# Mutating a minibinder against a PD-(D/E)XK endonuclease-like protein

An arginine projects from a helix of the target and meets a strand, a loop and a helix of the starting binder at once. The target is a PD-(D/E)XK endonuclease-like domain-containing protein from Cyanophyceae, and its partner is a 74-residue minibinder. All structures and binding outcomes here are computed, and none is measured.

Target sequence: MRLSDRGHYGLAHTQKTTFKKNVRWYTVKTAPDTEPVKLPSVTSILDVTMPQNRRDTLVRAELAAPVDYQLRREAAIARGTAVDTWFKRCVVDGRAYGAPHPVERQCRRLLPLVRSIIRTGGPVWVDQVVHHADLGYAGTLDVVATLPIVGLACIELKTSAYTIWPEAVAEAQLQAIAYYLAWNRMHPDETLKAIATFHATPYMLHQQVIHDPTALGRANQLWLLRQRQFASRFNQMEM

Starting binder: MLEVSVPFGEDDTEDSVDELVGLAMDILADEIYRRGLSDAQADRIEAQVRRRVRENLGSGRTVTITVSVDDDDD

Backbone model:
Amino acid sequence: MRLSDRGHYGLAHTQKTTFKKNVRWYTVKTAPDTEPVKLPSVTSILDVTMPQNRRDTLVRAELAAPVDYQLRREAAIARGTAVDTWFKRCVVDGRAYGAPHPVERQCRRLLPLVRSIIRTGGPVWVDQVVHHADLGYAGTLDVVATLPIVGLACIELKTSAYTIWPEAVAEAQLQAIAYYLAWNRMHPDETLKAIATFHATPYMLHQQVIHDPTALGRANQLWLLRQRQFASRFNQMEM
Amino acid sequence: MLEVSVPFGEDDTEDSVDELVGLAMDILADEIYRRGLSDAQADRIEAQVRRRVRENLGSGRTVTITVSVDDDDD
């Protein structure tokens, strides 16, 4: 579905977010006649519960080039935003637009996916706020679209400067399964059949589609573990 | 020539190589892209970085790795 067709399909709530203890919170109504609740974001849950070895790697990266570290982070965020915006516009409009500078190569690597979604057709949603009140989280889902063979899928897009880190791939899958669970709870008449993660650099593309119920179950259990870790760690964090 | 400083830990082993190469290549990425280097040139730079990383495993200090770009071959 293009944004003009049903950009807020099934959503009757606010997208306002706030920060407390460096955790992003969504204020959402879980039903039309309920008081809004505050739910932590998926990405904040993942950041707080990041495994120590990945945290150590990030510290090592900062130490390797401390003068330029912030500039590299800002450039990475800008590149990710540019790819994300380009991708979403293409699938919403059903048209393969030219890639913006400086992400021409990343967009080129994603272009077969864009064309596949357009050719397959079906509804498309982008930037959808999802929540799971029972499990206690919310987030903004990048893309829902129909993929060939597997059907309606949650699609999570990632970029990096060069290296596709296994830990980043794993976190993208956790993001995708969290959104998958929230969406399917919110939209029982329009359920997702798969999660998909695509990680592009100028030099390579890593992609994974998970539609096997056993594999989805494993992803679900790993996500639940991170949520339990978050609850414990958040109560111990200082303001 | 390209340069990157890599902080080696005393406990780094062969299991650390992919992490250290990844860190180095992420730092070099903007310059590789700015110079318009090809996929093949980037692969050769990565291979050199991997060799240098293996040579310095366990040194316990930050080492500046220098690698050549083959487009300077006559």

Each round mutates the parent sequence, the best binder so far, which stays in place unless a variant improves on it.

## Round 1: L20E

L20, in the binder's first helix, rests against that arginine, target R60. Adding L20E should make binding weaker. The glutamate forms a salt bridge with R60, but binder D12 loses its own, and binder P7 loses packing against target R60 and A64. The new charge may displace existing partners.

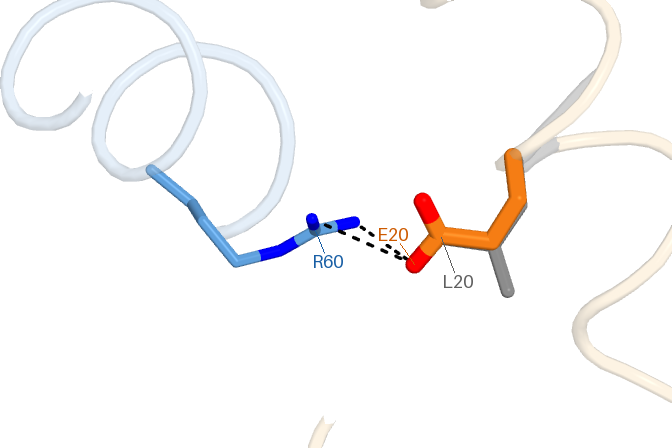
L20E beside target R60, with the old side chain gray, the new one orange and the target's residues blue. These views use one predicted model apiece and draw its polar contacts as dashes; only those that persist from model to model count as bonds in the text.

## Round 2: A29P and Y33N

In the first helix, A29 touches target A161, while Y33 hydrogen-bonds to target E104 and the P102 backbone and lies against R105 and P202. Next to the parent sequence, this variant is predicted to bind far worse. No reliable complex emerges. Proline may distort the helix, and asparagine may lack reach, but their effects cannot be separated.

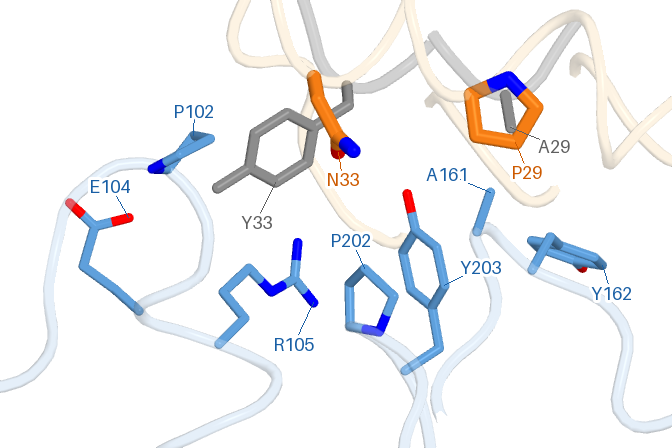
Y33N and A29P with target P102, E104, R105, A161 and P202.

## Round 3: L20G, S38V, A42K and E46D

L20 contacts target R60, and loop residue S38 grazes target Y203. In the second helix, A42 touches Y203 and E46 hydrogen-bonds to target Y162. All told, the variant is expected to bind much more weakly. K42 reaches both tyrosines and D46 keeps the hydrogen bond, but G20 and V38 make no lasting contact. Binder D12 and L23 also release R60, suggesting that this end of the interface loosens.

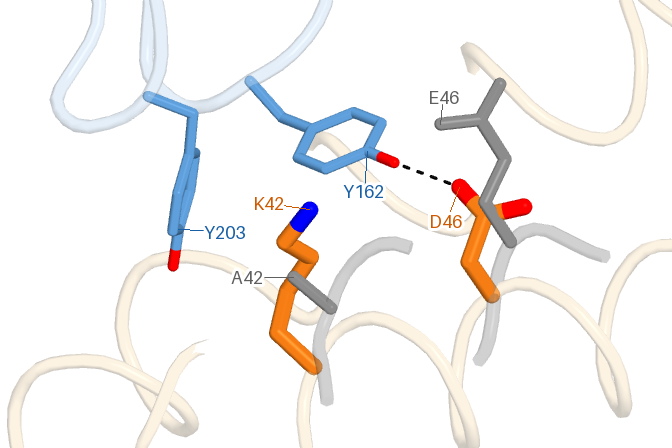
A42K and E46D with target Y162 and Y203.

## Round 4: D12E and M25E

Loop residue D12 pairs with target R60, and M25 in the first helix lies against target Y162. Together these mutations should weaken binding greatly. The binder cannot be placed with confidence. A longer acid might misalign the salt bridge, or a charge might suit the aromatic ring poorly.

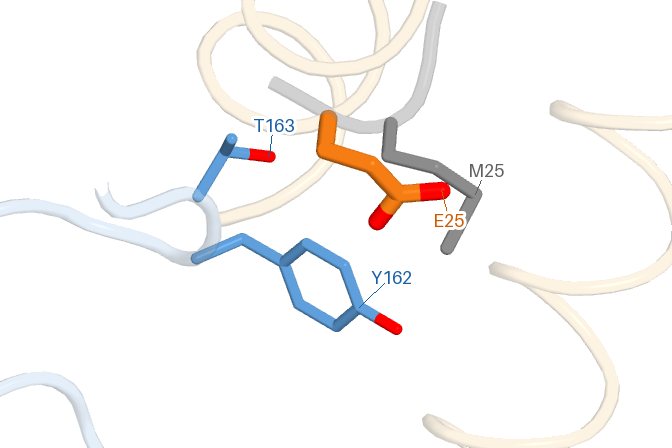
M25E with target Y162 and T163.

## Round 5: A29R

A29 presents a methyl group to target A161. Compared with the parent sequence, A29R is predicted to bind far worse. No dependable binding mode is found. Since the proline variant also fares badly, this position probably needs a small residue that suits a helix.

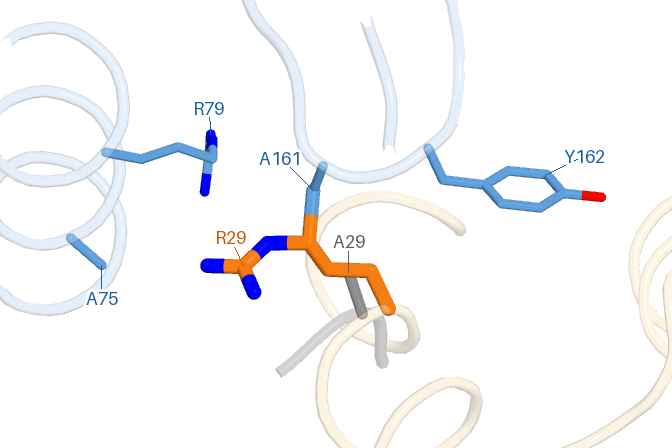
A29R with target A75, R79, A161 and Y162.

## Round 6: G9F and D11G

Both positions lie in a loop, where G9 brushes target R60 and D11 has no stable partner. Overall, the variant is expected to bind more strongly, and both mutations are carried forward. F9 packs against target R60 and L63, binder P7 also reaches L63, and binder D26 gains a hydrogen bond to the target Y162 backbone. The added packing may explain the gain, although G11, which makes no steady contact, could help by freeing the loop.

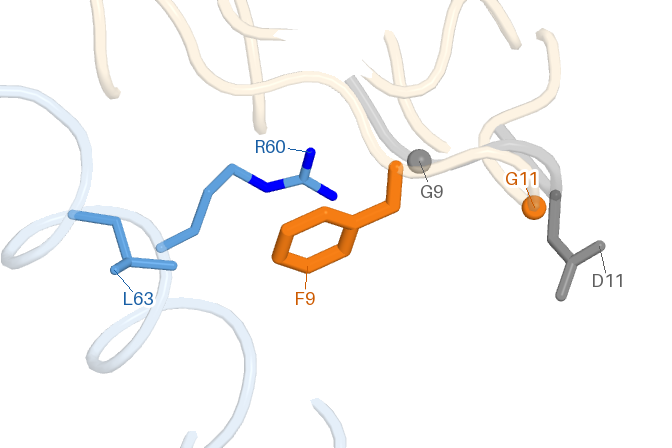
G9F and D11G with target R60 and L63.

## Round 7: F9L, I32M, Y33E and E46K

F9 covers target R60 and L63, and I32 in the first helix touches target Y203. Y33 hydrogen-bonds to target P102 and E104, and E46 to target Y162. Adding these mutations should leave binding about the same, so none is kept. M32 gains contact with Y162, and the backbone of binder L37 bonds to target R105. However, L9 misses L63, and E33 and K46 lose the old hydrogen bonds. Gains and losses may cancel.

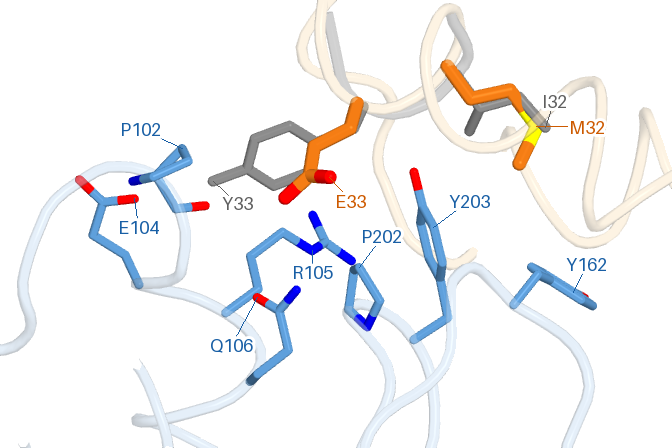
Y33E and I32M with target P102, E104, Y162, P202 and Y203.

## Round 8: F9D, E19D, L23R and D26L

F9 and the first-helix residues E19 and L23 all meet target R60, with L23 also touching target A61 and W165. D26 hydrogen-bonds to target Y162, T163 and W165. Relative to the parent sequence, predicted binding is far worse, and no convincing complex forms. Plausibly, R23 brings an unwelcome charge beside R60, while L26 cannot supply the hydrogen bonds, but no single mutation can be blamed.

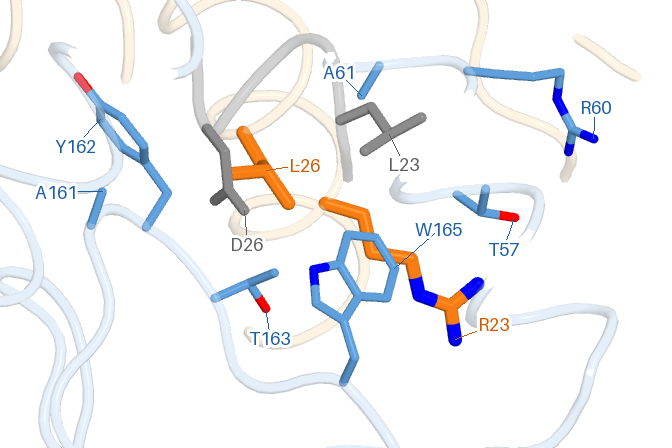
D26L and L23R with target R60, A61, Y162, T163 and W165.

## Round 9: L23I

L23 sits among target R60, A61 and W165. All told, the L23I variant is predicted to bind more strongly, and it becomes the parent sequence. Isoleucine keeps the same partners, and binder I27 gains target A65, although some packing is lost, including that of binder F9 with target L63. A subtly better fit is possible, but the contacts do not clearly explain the gain.

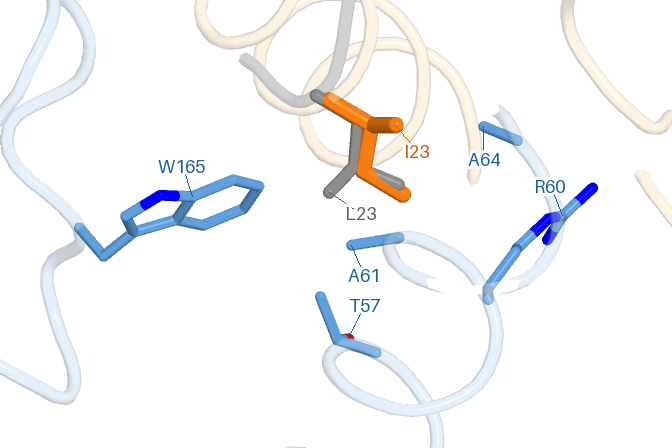
L23I with target T57, R60, A61, A64 and W165.

## Round 10: V6I, E19K, I32M and Y33E

V6, in the first strand, has no regular partner, and E19 bonds to target T57 and R60. I32 touches target Y203, and Y33 bonds to target P102 and E104. Adding these mutations should make binding tighter, and all are carried forward. I6 grazes target A64, while K19 retains only packing against T57. M32 spans target Y162 and Y203, and E33 touches target P202 and makes a backbone hydrogen bond to Y203. Closer engagement of the tyrosines may help, though I32M and Y33E also appear in round 7 without a net gain.

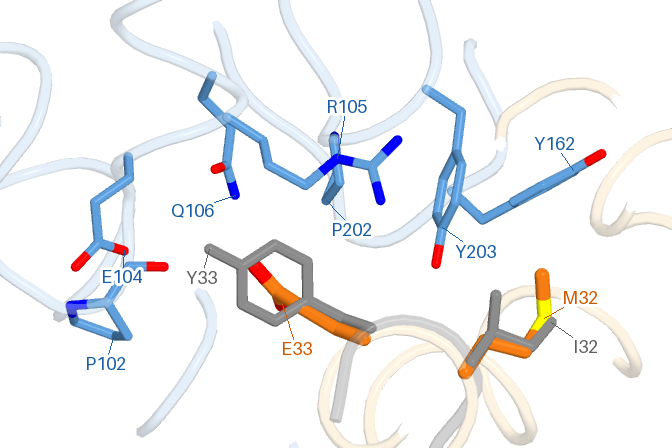
Y33E and I32M with target R105, Y162, P202 and Y203.

## Round 11: I23Y

I23 now nestles among target T57, R60, A61 and W165. Next to the parent sequence, I23Y is predicted to bind far worse. Tyrosine keeps only A61, and neighboring contacts rearrange, suggesting that the ring is too bulky for this space.

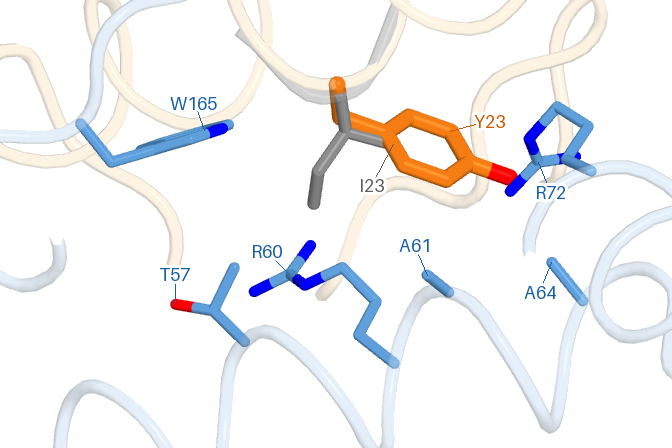
I23Y with target T57, R60, A61, R72 and W165.

## Round 12: D12Y

D12 forms the loop's salt bridge with target R60. The D12Y variant is expected to bind much more weakly. Tyrosine lies against R60 without pairing with its charge, and binder P7 loses its backbone hydrogen bond there. The aspartate probably helps to position the arginine for its other partners.

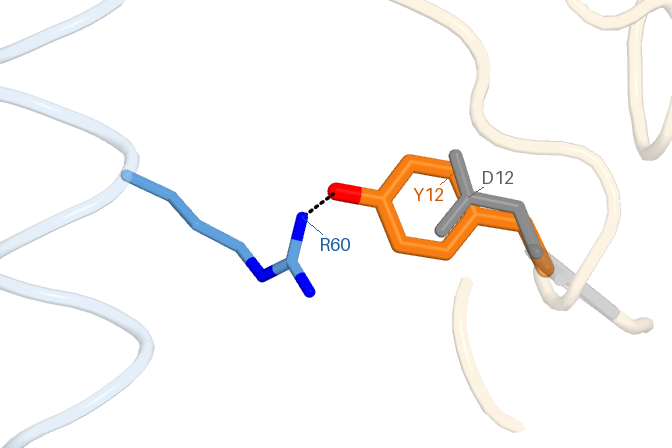
D12Y with target R60.

## Round 13: F9D

F9 leans on target R60. Adding F9D should make little difference to binding, and phenylalanine stays. Aspartate forms a salt bridge with R60, which may compensate for the lost packing, since arginine offers both a charge and a flat surface.

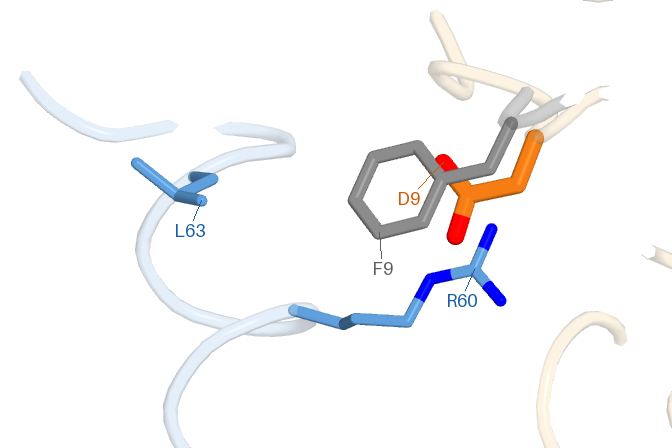
F9D with target R60 and L63.

## Round 14: D43L

D43, in the second helix, only skims target Y162. The D43L variant is predicted to bind about as well as the parent sequence and is not kept. Leucine is equally peripheral, which probably explains the tolerance.

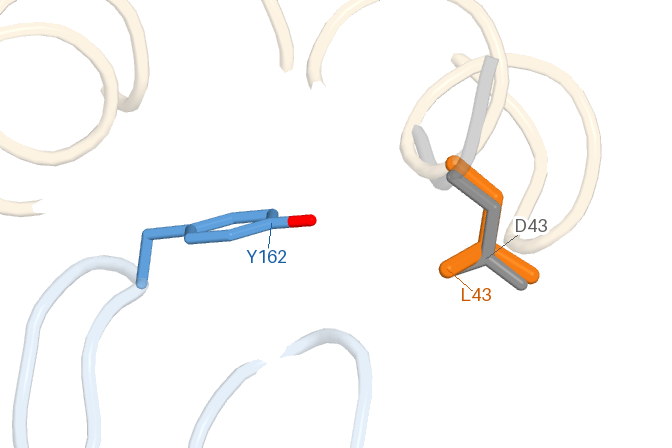
D43L with target Y162.

## Round 15: L20D, S38D, D39M and E46V

L20 now only brushes target R60, as S38 does target R105 and Y203. In the second helix, D39 forms salt bridges with target R105 and R109, and E46 bonds to target Y162. Overall, the variant is expected to bind far more weakly. M39 and V46 replace polar bonds with packing, and binder M32 leaves both target tyrosines. These losses apparently outweigh new salt bridges, including one from binder D20 to R60.

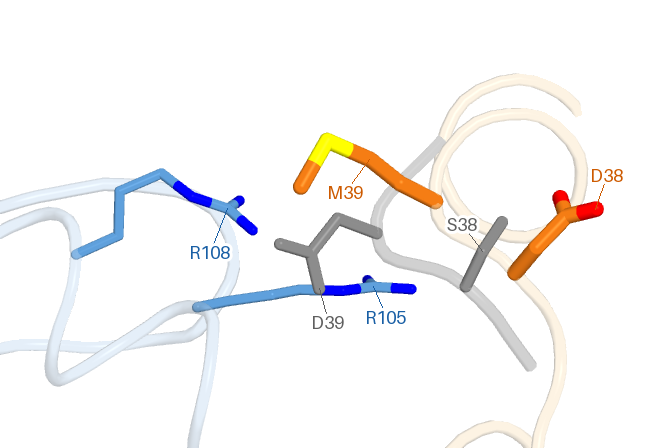
D39M and S38D with target R105 and R108, the old binder overlaid on the new pose.

## Round 16: E46D

E46 both touches and hydrogen-bonds to target Y162. Adding E46D should leave binding essentially unchanged, and glutamate stays. Aspartate preserves both interactions, so the shorter acid appears sufficient.

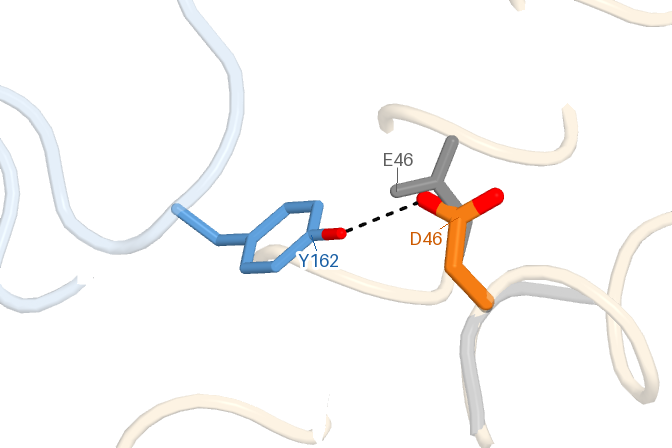
E46D with target Y162.

## V6I, G9F, D11G, E19K, L23I, I32M and Y33E together

The best design is the one from round 10. It has a confidently modelled interface and is predicted to bind far better than the starting binder.

Final sequence: MLEVSIPFFEGDTEDSVDKLVGIAMDILADEMERRGLSDAQADRIEAQVRRRVRENLGSGRTVTITVSVDDDDD

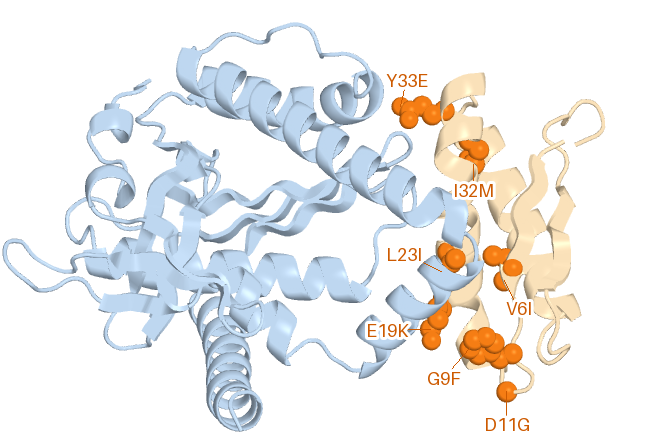
The whole final complex, with the target pale blue, the binder pale orange and side chains that differ from the start as orange spheres.

Around target R60, the predictions favor a salt bridge from binder D12, a backbone hydrogen bond from binder P7, and a branched aliphatic residue at position 23, preferably isoleucine. Position 9 accepts either phenylalanine or aspartate.

Further along, they favor a small alanine at binder position 29. The best design also retains binder D26 for hydrogen bonds to target Y162, T163 and W165, and sets binder M25, M32 and A42 against the target's Y162 and Y203 surface. Binder D30 pairs with target R79, and binder D39 with target R105 and R109. None of these supporting contacts is tested alone. Binder position 46 takes either acid, and position 43 tolerates leucine.

The predictions disfavor tyrosine at binder positions 12 and 23, arginine at 29 and glutamate at 20. A new salt bridge appears to be worth little on this target when it costs the contacts already in place.